Student: A histidine sits near a pair of leucines on a helix of the target, the putative transcriptional regulator uxt from Pulicidae. The binder is a nanobody, numbered sequentially rather than by an antibody scheme.

Target: MASETKEKVAACEIYINDVLRESLKAIEECLMKVNQEITEYIELKHSLEHIQNEPNGPFKSQMDIGCGFHIQTKVEDVSKVLINIGLDIYLEFTIPEALKFLDNRIKKLTEHTTKLRDKSAKTKAHIKLLLVYIGQMEKF

Starting binder: QVQLVESGGGLVQAGGSLRLSCAASGSTFSIIAMGWYRQAPGKQRELVAAIWSDGWTYYADSVKGRFTLSRDNAKNTVYLQMNSLKPEDTAVYYCNVFPSNDYWGQGTQVTVSS

Structure prediction before any mutation:
């Protein structure tokens, strides 16, 4: 009979550590990468806006965006840029086209971070539920 | 596989009462625990009260003595009776079940005015 309580506590601890904490770690790692990618897209957007305001100024930029996406700009002609849209596929954009593409990409990534934060909060809530149960069972 | 519907929220004056309902449907046969959580704007989701299949109940210190859980197993529904409500109880209230942690209800807004 006393061993059944220890088995329940052990099962809860295993589930917390092997399922919930691992899920939380994965969510938080992805959130960090997506936030980094958003930051890099915002920086590229600002760089392209500056190109529009300096008709003949020199421009050199290369950016690396995490979470499985990379953005590299090759600027041999300041009126056009190449952007990695994923899977190492590069498309040539005019500056106005690139700005519109970046705005849409930033919006989608921001929506993704909102979903990831919600999943993180739900995972933390379940960890708390199990921790309070374990605390009660260990008071014997 | 489990769908949850929260209801019973609303606007109430401080000192008043509300009764929240959490109805579970779908594959409910393995539910070990049902819990109520709340989240105020800008804050993390907080466990408020929970009931386990062995009958044990938990209440957060901030709600002990004011909130009471009850369960209707025939309807797979858990009720949260909230008495002596305070403005600090203002939040969206969610219910959830364990082990089915992939599904959460939409929540029900509770607003307590002075």
């Amino acid at each position: 009979m006393a061993s059944e309580t220890k088995e329940k506590v052990a099962a809860c601890e295993i589930y917390i550590n092997d399922v919930l904490r691992e899920s939380l770690k994965a969510i938080e790692e992805c959130l960090m990468k997506v936030n980094q990618e958003i930051t890099e897209y915002i920086e590229l957007k600002h760089s392209l806006e500056h190109i529009q305001n300096e008709p003949n100024g020199p421009f050199k930029s290369q950016m690396d965006i995490g979470c499985g996406f990379h953005i590299q700009t090759k600027v041999e002609d300041v009126s056009k840029v190449l952007i990695n849209i994923g899977l190492d596929i590069y498309l040539e954009f005019t500056i106005p086209e690139a700005l519109k593409f970046l705005d849409n990409r930033i919006k989608k990534l921001t929506e993704h971070t909102t979903k990831l934060r919600d999943k993180s909060a739900k995972t933390k809530a379940h960890i708390k539920l199990l921790l309070v149960y374990i605390g009660q069972m260990e008071k014997f | 596989q489990v769908q949850l519907v929260e209801s019973g929220g609303g606007l109430v004056q401080a000192g008043g009462s509300l009764r929240l309902s959490c109805a579970a449907s779908g594959s409910t046969f393995s539910i070990i625990a049902m819990g109520w959580y709340r989240q105020a704007p800008g804050k993390q989701r907080e466990l408020v009260a929970a009931i386990w299949s062995d009958g044990w109940t938990y209440y957060a210190d901030s709600v002990k003595g004011r909130f009471t859980l009850s369960r209707d197993n025939a309807k797979n529904t858990v009720y949260l009776q909230m008495n002596s409500l305070k403005p600090e109880d203002t939040a969206v209230y969610y219910c959830n079940v364990f082990p089915s942690n992939d599904y959460w209800g939409q929540g029900t807004q509770v607003t307590v005015s002075s």

How do they meet?

Tutor: Every structure and outcome here, however plausible, is computed rather than measured. That histidine, His126, hydrogen-bonds to the binder's Asn96 in CDR3, while nearby Phe98 rests on target Tyr15, Leu129 and Leu130. In CDR2, Trp52, Trp56 and Tyr58 cover target Val132, and Asp54 hydrogen-bonds to target Tyr133. This design is our first incumbent.

Student: Does Y58F+V97D+N101L in the binder damage the interface?

Tutor: Yes, predicted binding suffers. Tyr58 loses its hydroxyl, Val97 at the fringe of target His126 becomes charged, and Asn101, without a steady partner, turns hydrophobic. No reliable pose emerges, so the cause is unclear.

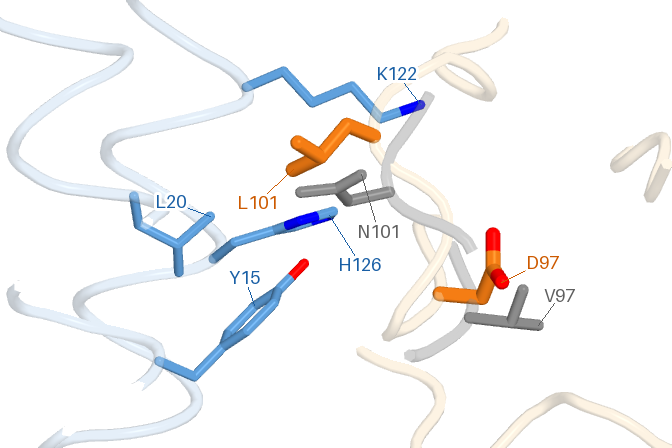
N101L and V97D near target Tyr15, Leu20, Lys122 and His126, with old side chains gray, new ones orange and target residues blue. These views use one predicted model apiece and draw its polar contacts as dashes; only those that persist from model to model count as bonds in the text.

Student: Does Y58F+N96M+F98W undermine what the incumbent does well?

Tutor: Yes, severely, in the prediction. Methionine cannot reproduce Asn96's hydrogen bond to target His126, and tryptophan adds bulk where Phe98 fits. Either might matter, but the pose is uncertain.

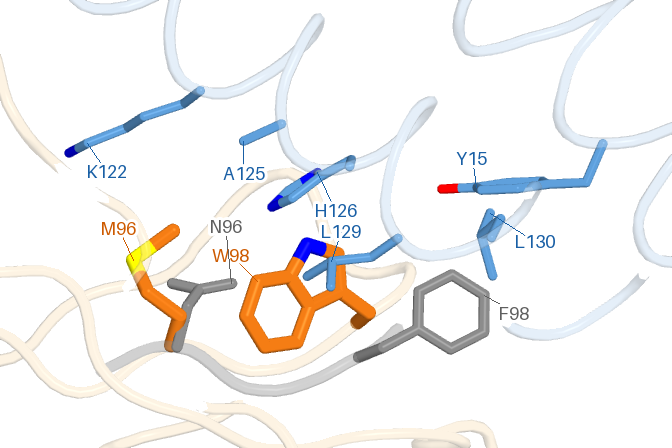
F98W and N96M with target Tyr15, Lys122, Ala125, His126, Leu129 and Leu130.

Student: What happens to binding with A33Y+P99R+N101D?

Tutor: It is predicted to deteriorate sharply, with no dependable pose. Ala33 in CDR1 only grazes target Leu129 and may lack room for a ring. The other changes add charges at CDR3 positions without stable target contacts.

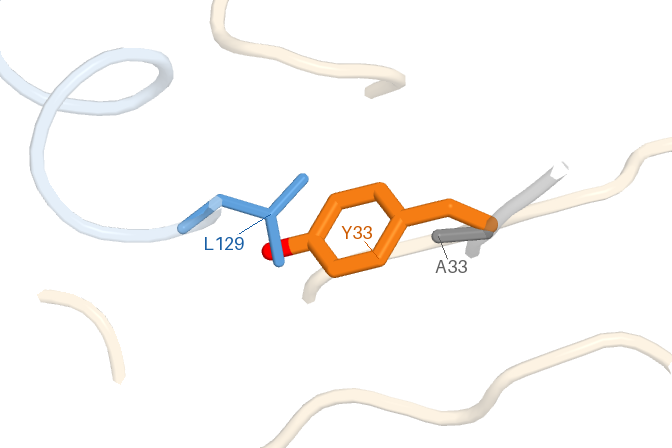
A33Y beside target Leu129, laid onto the incumbent's pose.

Student: Is N96Y predicted to bind more strongly?

Tutor: No, it appears weaker. A large ring replaces the small amide that bonds to target His126. Crowding is plausible, though the variant cannot be placed with confidence.

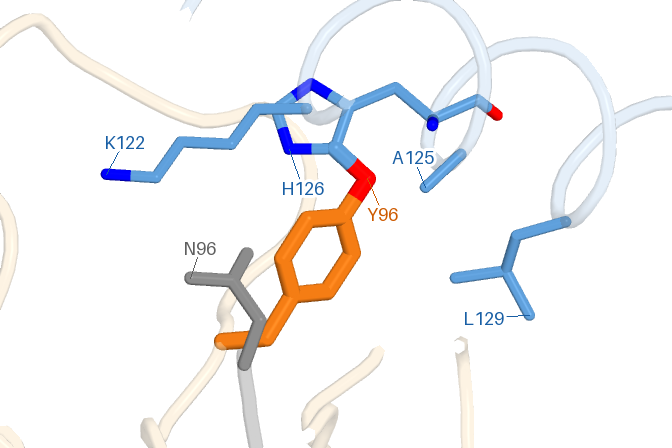
N96Y with target Lys122, Ala125, His126 and Leu129.

Student: Does A33K+W52Y+F98Y harm the interface?

Tutor: Yes, modelled binding suffers badly, and the pose is unresolved. Trp52, lying on target Leu129, Val132 and Tyr133, shrinks, while position 33 gains a charge and position 98 a hydroxyl. Together they may spoil the nonpolar fit around Leu129.

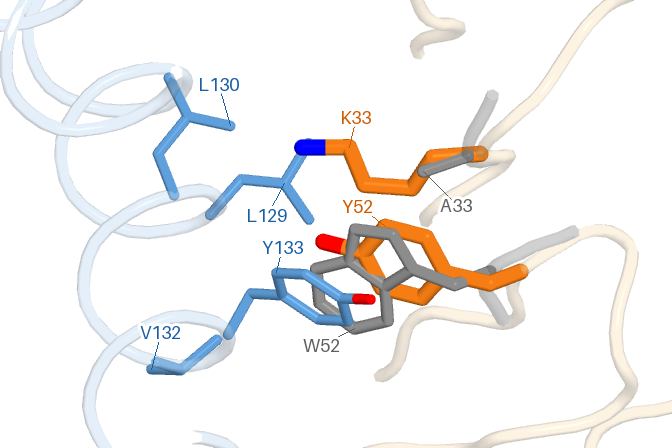
W52Y and A33K, superimposed on the incumbent's pose, with target Leu129, Leu130, Val132 and Tyr133.

Student: Does P99I undercut the incumbent?

Tutor: Yes, it is expected to, and no clear pose remains. Pro99 has no steady hold on the target, so contacts don't explain this. Proline restricts the backbone and may help shape CDR3.

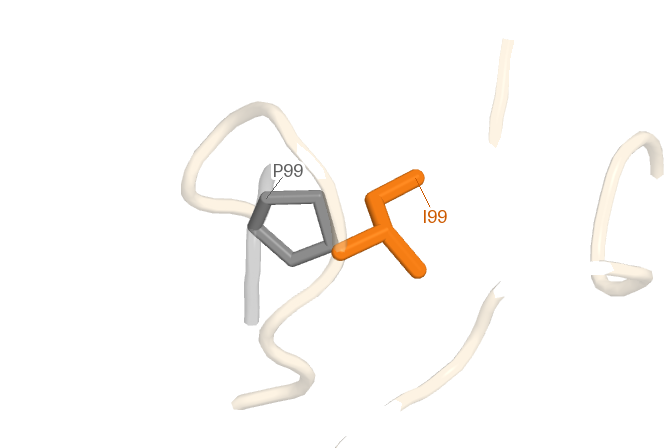
P99I, with no target residue close enough to draw.

Student: How does binding respond to Y58M+V97D+P99S?

Tutor: Computed binding falls steeply, without a trustworthy pose. The ring on target Val132 goes, position 97 gains a charge, and the loop loses its proline. Their effects cannot be separated.

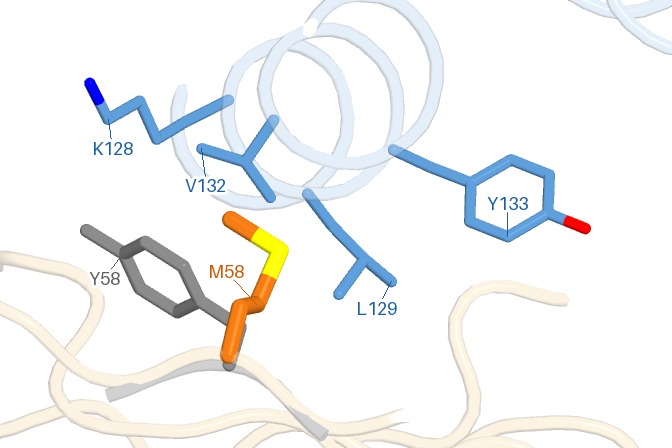
Y58M, placed on the incumbent's pose, with target Lys128, Leu129, Val132 and Tyr133.

Student: Should P99V bind more tightly?

Tutor: No, it is predicted to be weaker, with an uncertain pose. Valine is nearer proline's size than isoleucine is, yet also loses ground, suggesting that the ring's backbone constraint matters.

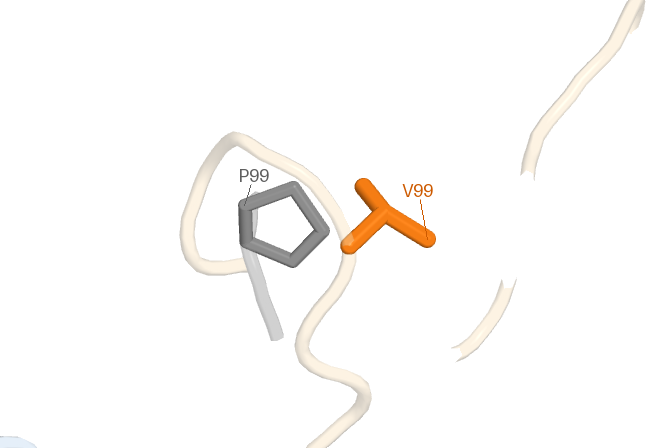
P99V, with no target residue within drawing range.

Student: Does V97L damage the interface?

Tutor: No, it likely benefits predicted binding, and becomes the incumbent. Val97 brushes target His126, whereas leucine makes no lasting target contact. The contacts don't account for the gain, which may come through loop shape.

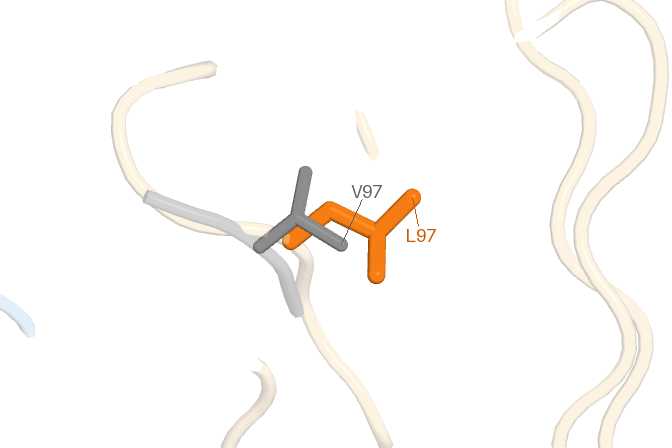
V97L, with no target residue near enough to show.

Student: Does F98W undermine this incumbent?

Tutor: Yes, the prediction is worse. Both rings lie against target Tyr15, His126, Leu129 and Leu130. The larger one finds no new partner and perhaps fits less comfortably.

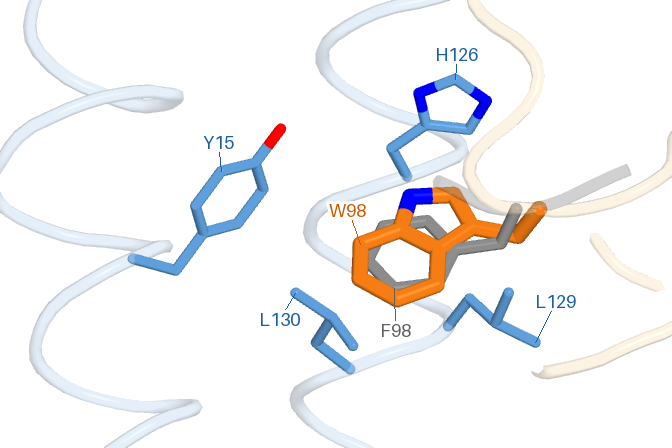
F98W among target Tyr15, His126, Leu129 and Leu130.

Student: What happens when the binder carries N96L?

Tutor: Predicted binding improves, and N96L joins V97L in the incumbent. Leucine gives up the hydrogen bond to target His126 but packs against it and Ala125, while the backbone of Leu97 now bonds to His126. Binder Arg45 gains target Ala121, and Asn101 gains Lys122, although Tyr37, Leu47 and Trp104 lose contact with Ala125, Val132 and Lys122, respectively. Since tyrosine fares worse here, the spot seems to suit a moderately sized aliphatic group.

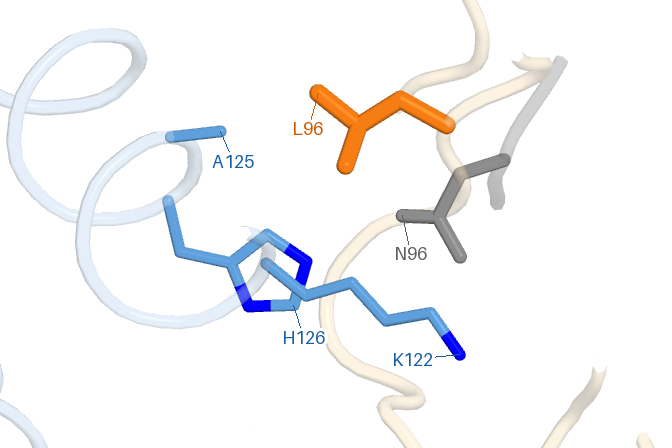
N96L with target Lys122, Ala125 and His126.

Student: Is D54L+L96F+P99L predicted to bind more strongly?

Tutor: No, it appears far weaker and has no settled pose. It removes Asp54's hydrogen bond to target Tyr133, puts a ring where Leu96 fits, and replaces Pro99, now skimming target Tyr15 and His126. Any could contribute.

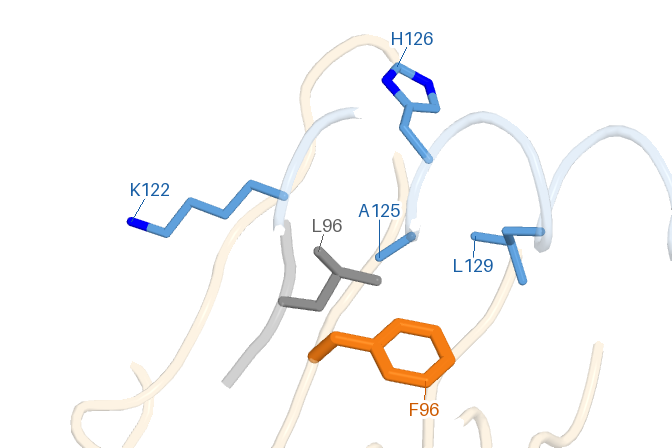
L96F with target Lys122, Ala125, His126 and Leu129.

Student: Does Y58H+L97I+Y103F hurt the interface?

Tutor: Yes, expected binding suffers greatly, and the pose is unreliable. Histidine offers target Val132 a smaller, more polar ring. Leu97 and Tyr103 bond through their backbones to target His126 and Lys122, and even similar side chains might shift that geometry.

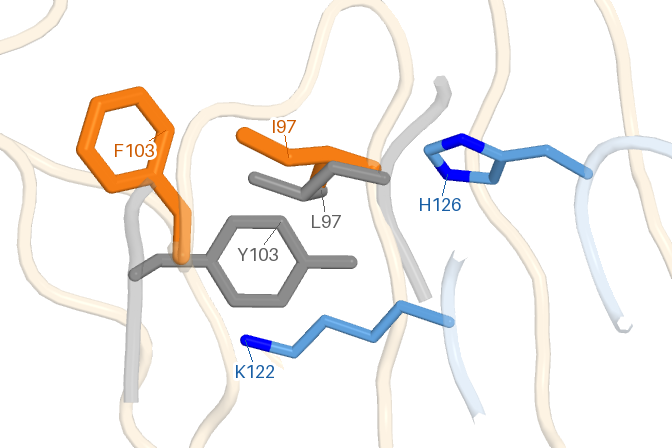
Y103F and L97I, overlaid on the incumbent's pose, with target Lys122 and His126.

Student: Does D54F+F98V+N101E undo the incumbent's strengths?

Tutor: Yes, heavily, by prediction, leaving no credible pose. The hydrogen bond to target Tyr133 and the ring at 98 both go. Asn101, now bonded to target Thr123 and the Lys119 backbone, becomes longer and charged. No single culprit is identifiable.

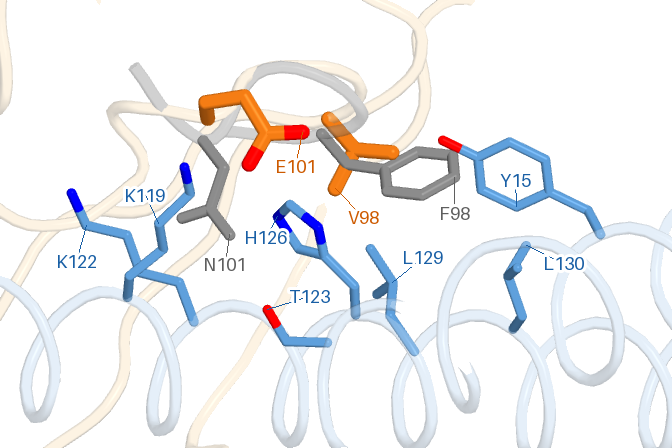
F98V and N101E, laid onto the incumbent's pose, with target Tyr15, Lys119, Lys122, Thr123, His126, Leu129 and Leu130.

Student: What becomes of binding with Y58F+L97M+P99Q?

Tutor: It drops markedly in the model, with no firm pose. Phenylalanine could still cover target Val132, but the other changes may loosen the loop that bonds to His126. Position 58 never changes alone, so its share is unknown.

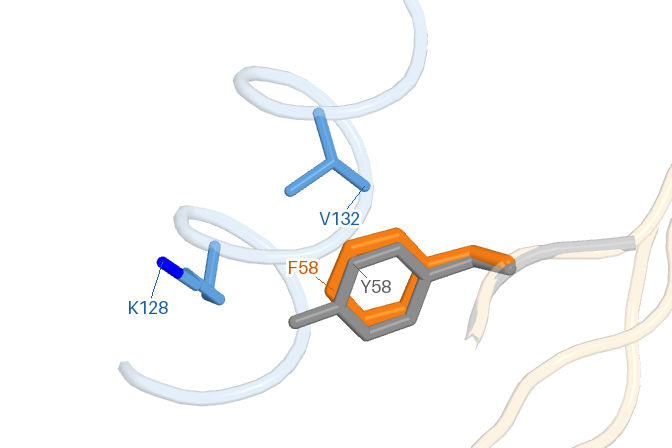
Y58F, set on the incumbent's pose, with target Lys128 and Val132.

Student: Is S100A expected to bind more strongly?

Tutor: No, it appears comparable, and the incumbent stays. Serine and alanine both just graze target His126. Binder Asn101 loses its contacts with target Lys122, Thr123 and His126, which suggests they contribute little.

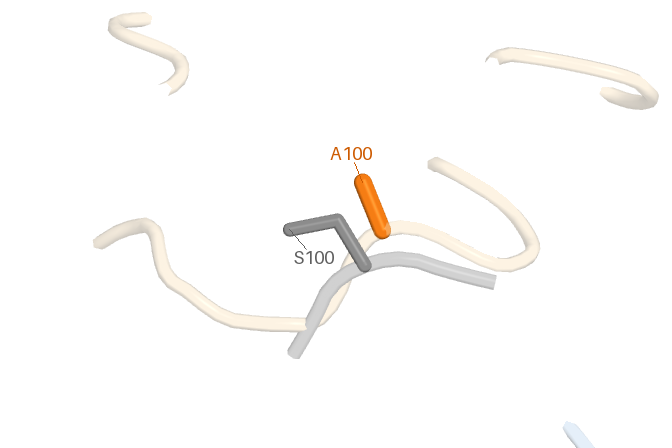
S100A, with no target residue close enough to appear.

Student: Does A50G+L97V+F98H damage the interface?

Tutor: No, predicted binding benefits, and this variant takes over. His98 keeps the packing on target Tyr15, His126 and Leu130, gives up Leu129, and hydrogen-bonds to His126. That may compensate for the backbone bond lost as position 97 returns to valine. Gly50, like alanine, scarcely meets target Leu129. Binder Tyr37 regains target Ala125, Arg45 reaches Lys124 and Trp52 reaches Cys12, while Asn101 lets go of Lys122, Thr123 and His126. The credit belongs to the combination.

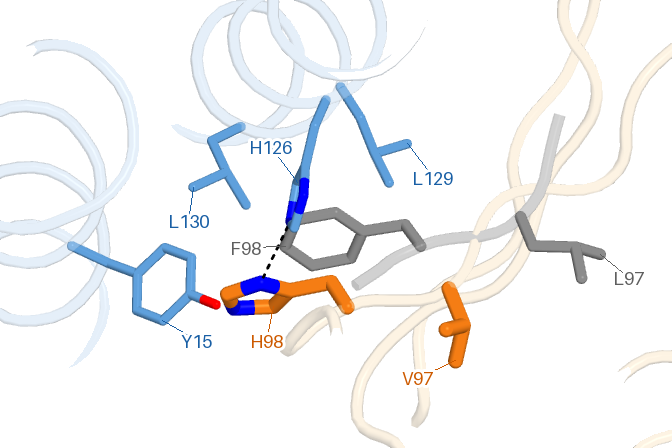
F98H and L97V with target Tyr15, His126, Leu129 and Leu130.

Student: Which design is best overall?

Tutor: That one, which differs from the start by A50G+N96L+F98H. It is predicted to bind far better, with a confidently modelled interface.

Final binder: QVQLVESGGGLVQAGGSLRLSCAASGSTFSIIAMGWYRQAPGKQRELVAGIWSDGWTYYADSVKGRFTLSRDNAKNTVYLQMNSLKPEDTAVYYCLVHPSNDYWGQGTQVTVSS

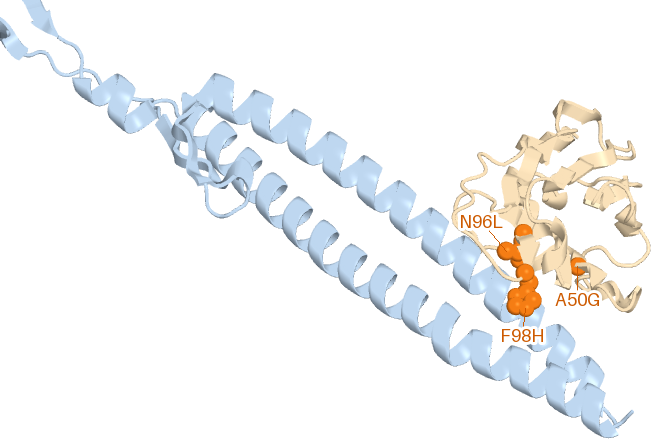
The final complex, with the target pale blue, the binder pale orange and side chains that differ from the start as orange spheres.

Student: So what does this target want from a binder?

Tutor: The predictions favor nonpolar cover along its helix, with well-placed hydrogen bonds. Binder position 96 suits leucine, against target Lys122, Ala125, His126 and Leu129. Position 98 suits a compact ring, and in the best design its histidine both packs against and bonds to His126. Pro99 rests on target Tyr15, to which Ser100 hydrogen-bonds.

The best design also keeps Trp52, Trp56 and Tyr58 over the target's patch from Leu129 to Tyr133, with Asp54 bonding to Tyr133. Framework Tyr37, Arg45 and Leu47 extend the cover toward target Ala121 and Lys128. None of these is varied alone, so their individual importance is untested.

The predictions argue against tyrosine at 96, tryptophan at 98, and isoleucine or valine in place of Pro99. Charges at 97 or 101 and large residues at 33 appear only in losing combinations, so they call for caution rather than a firm rule.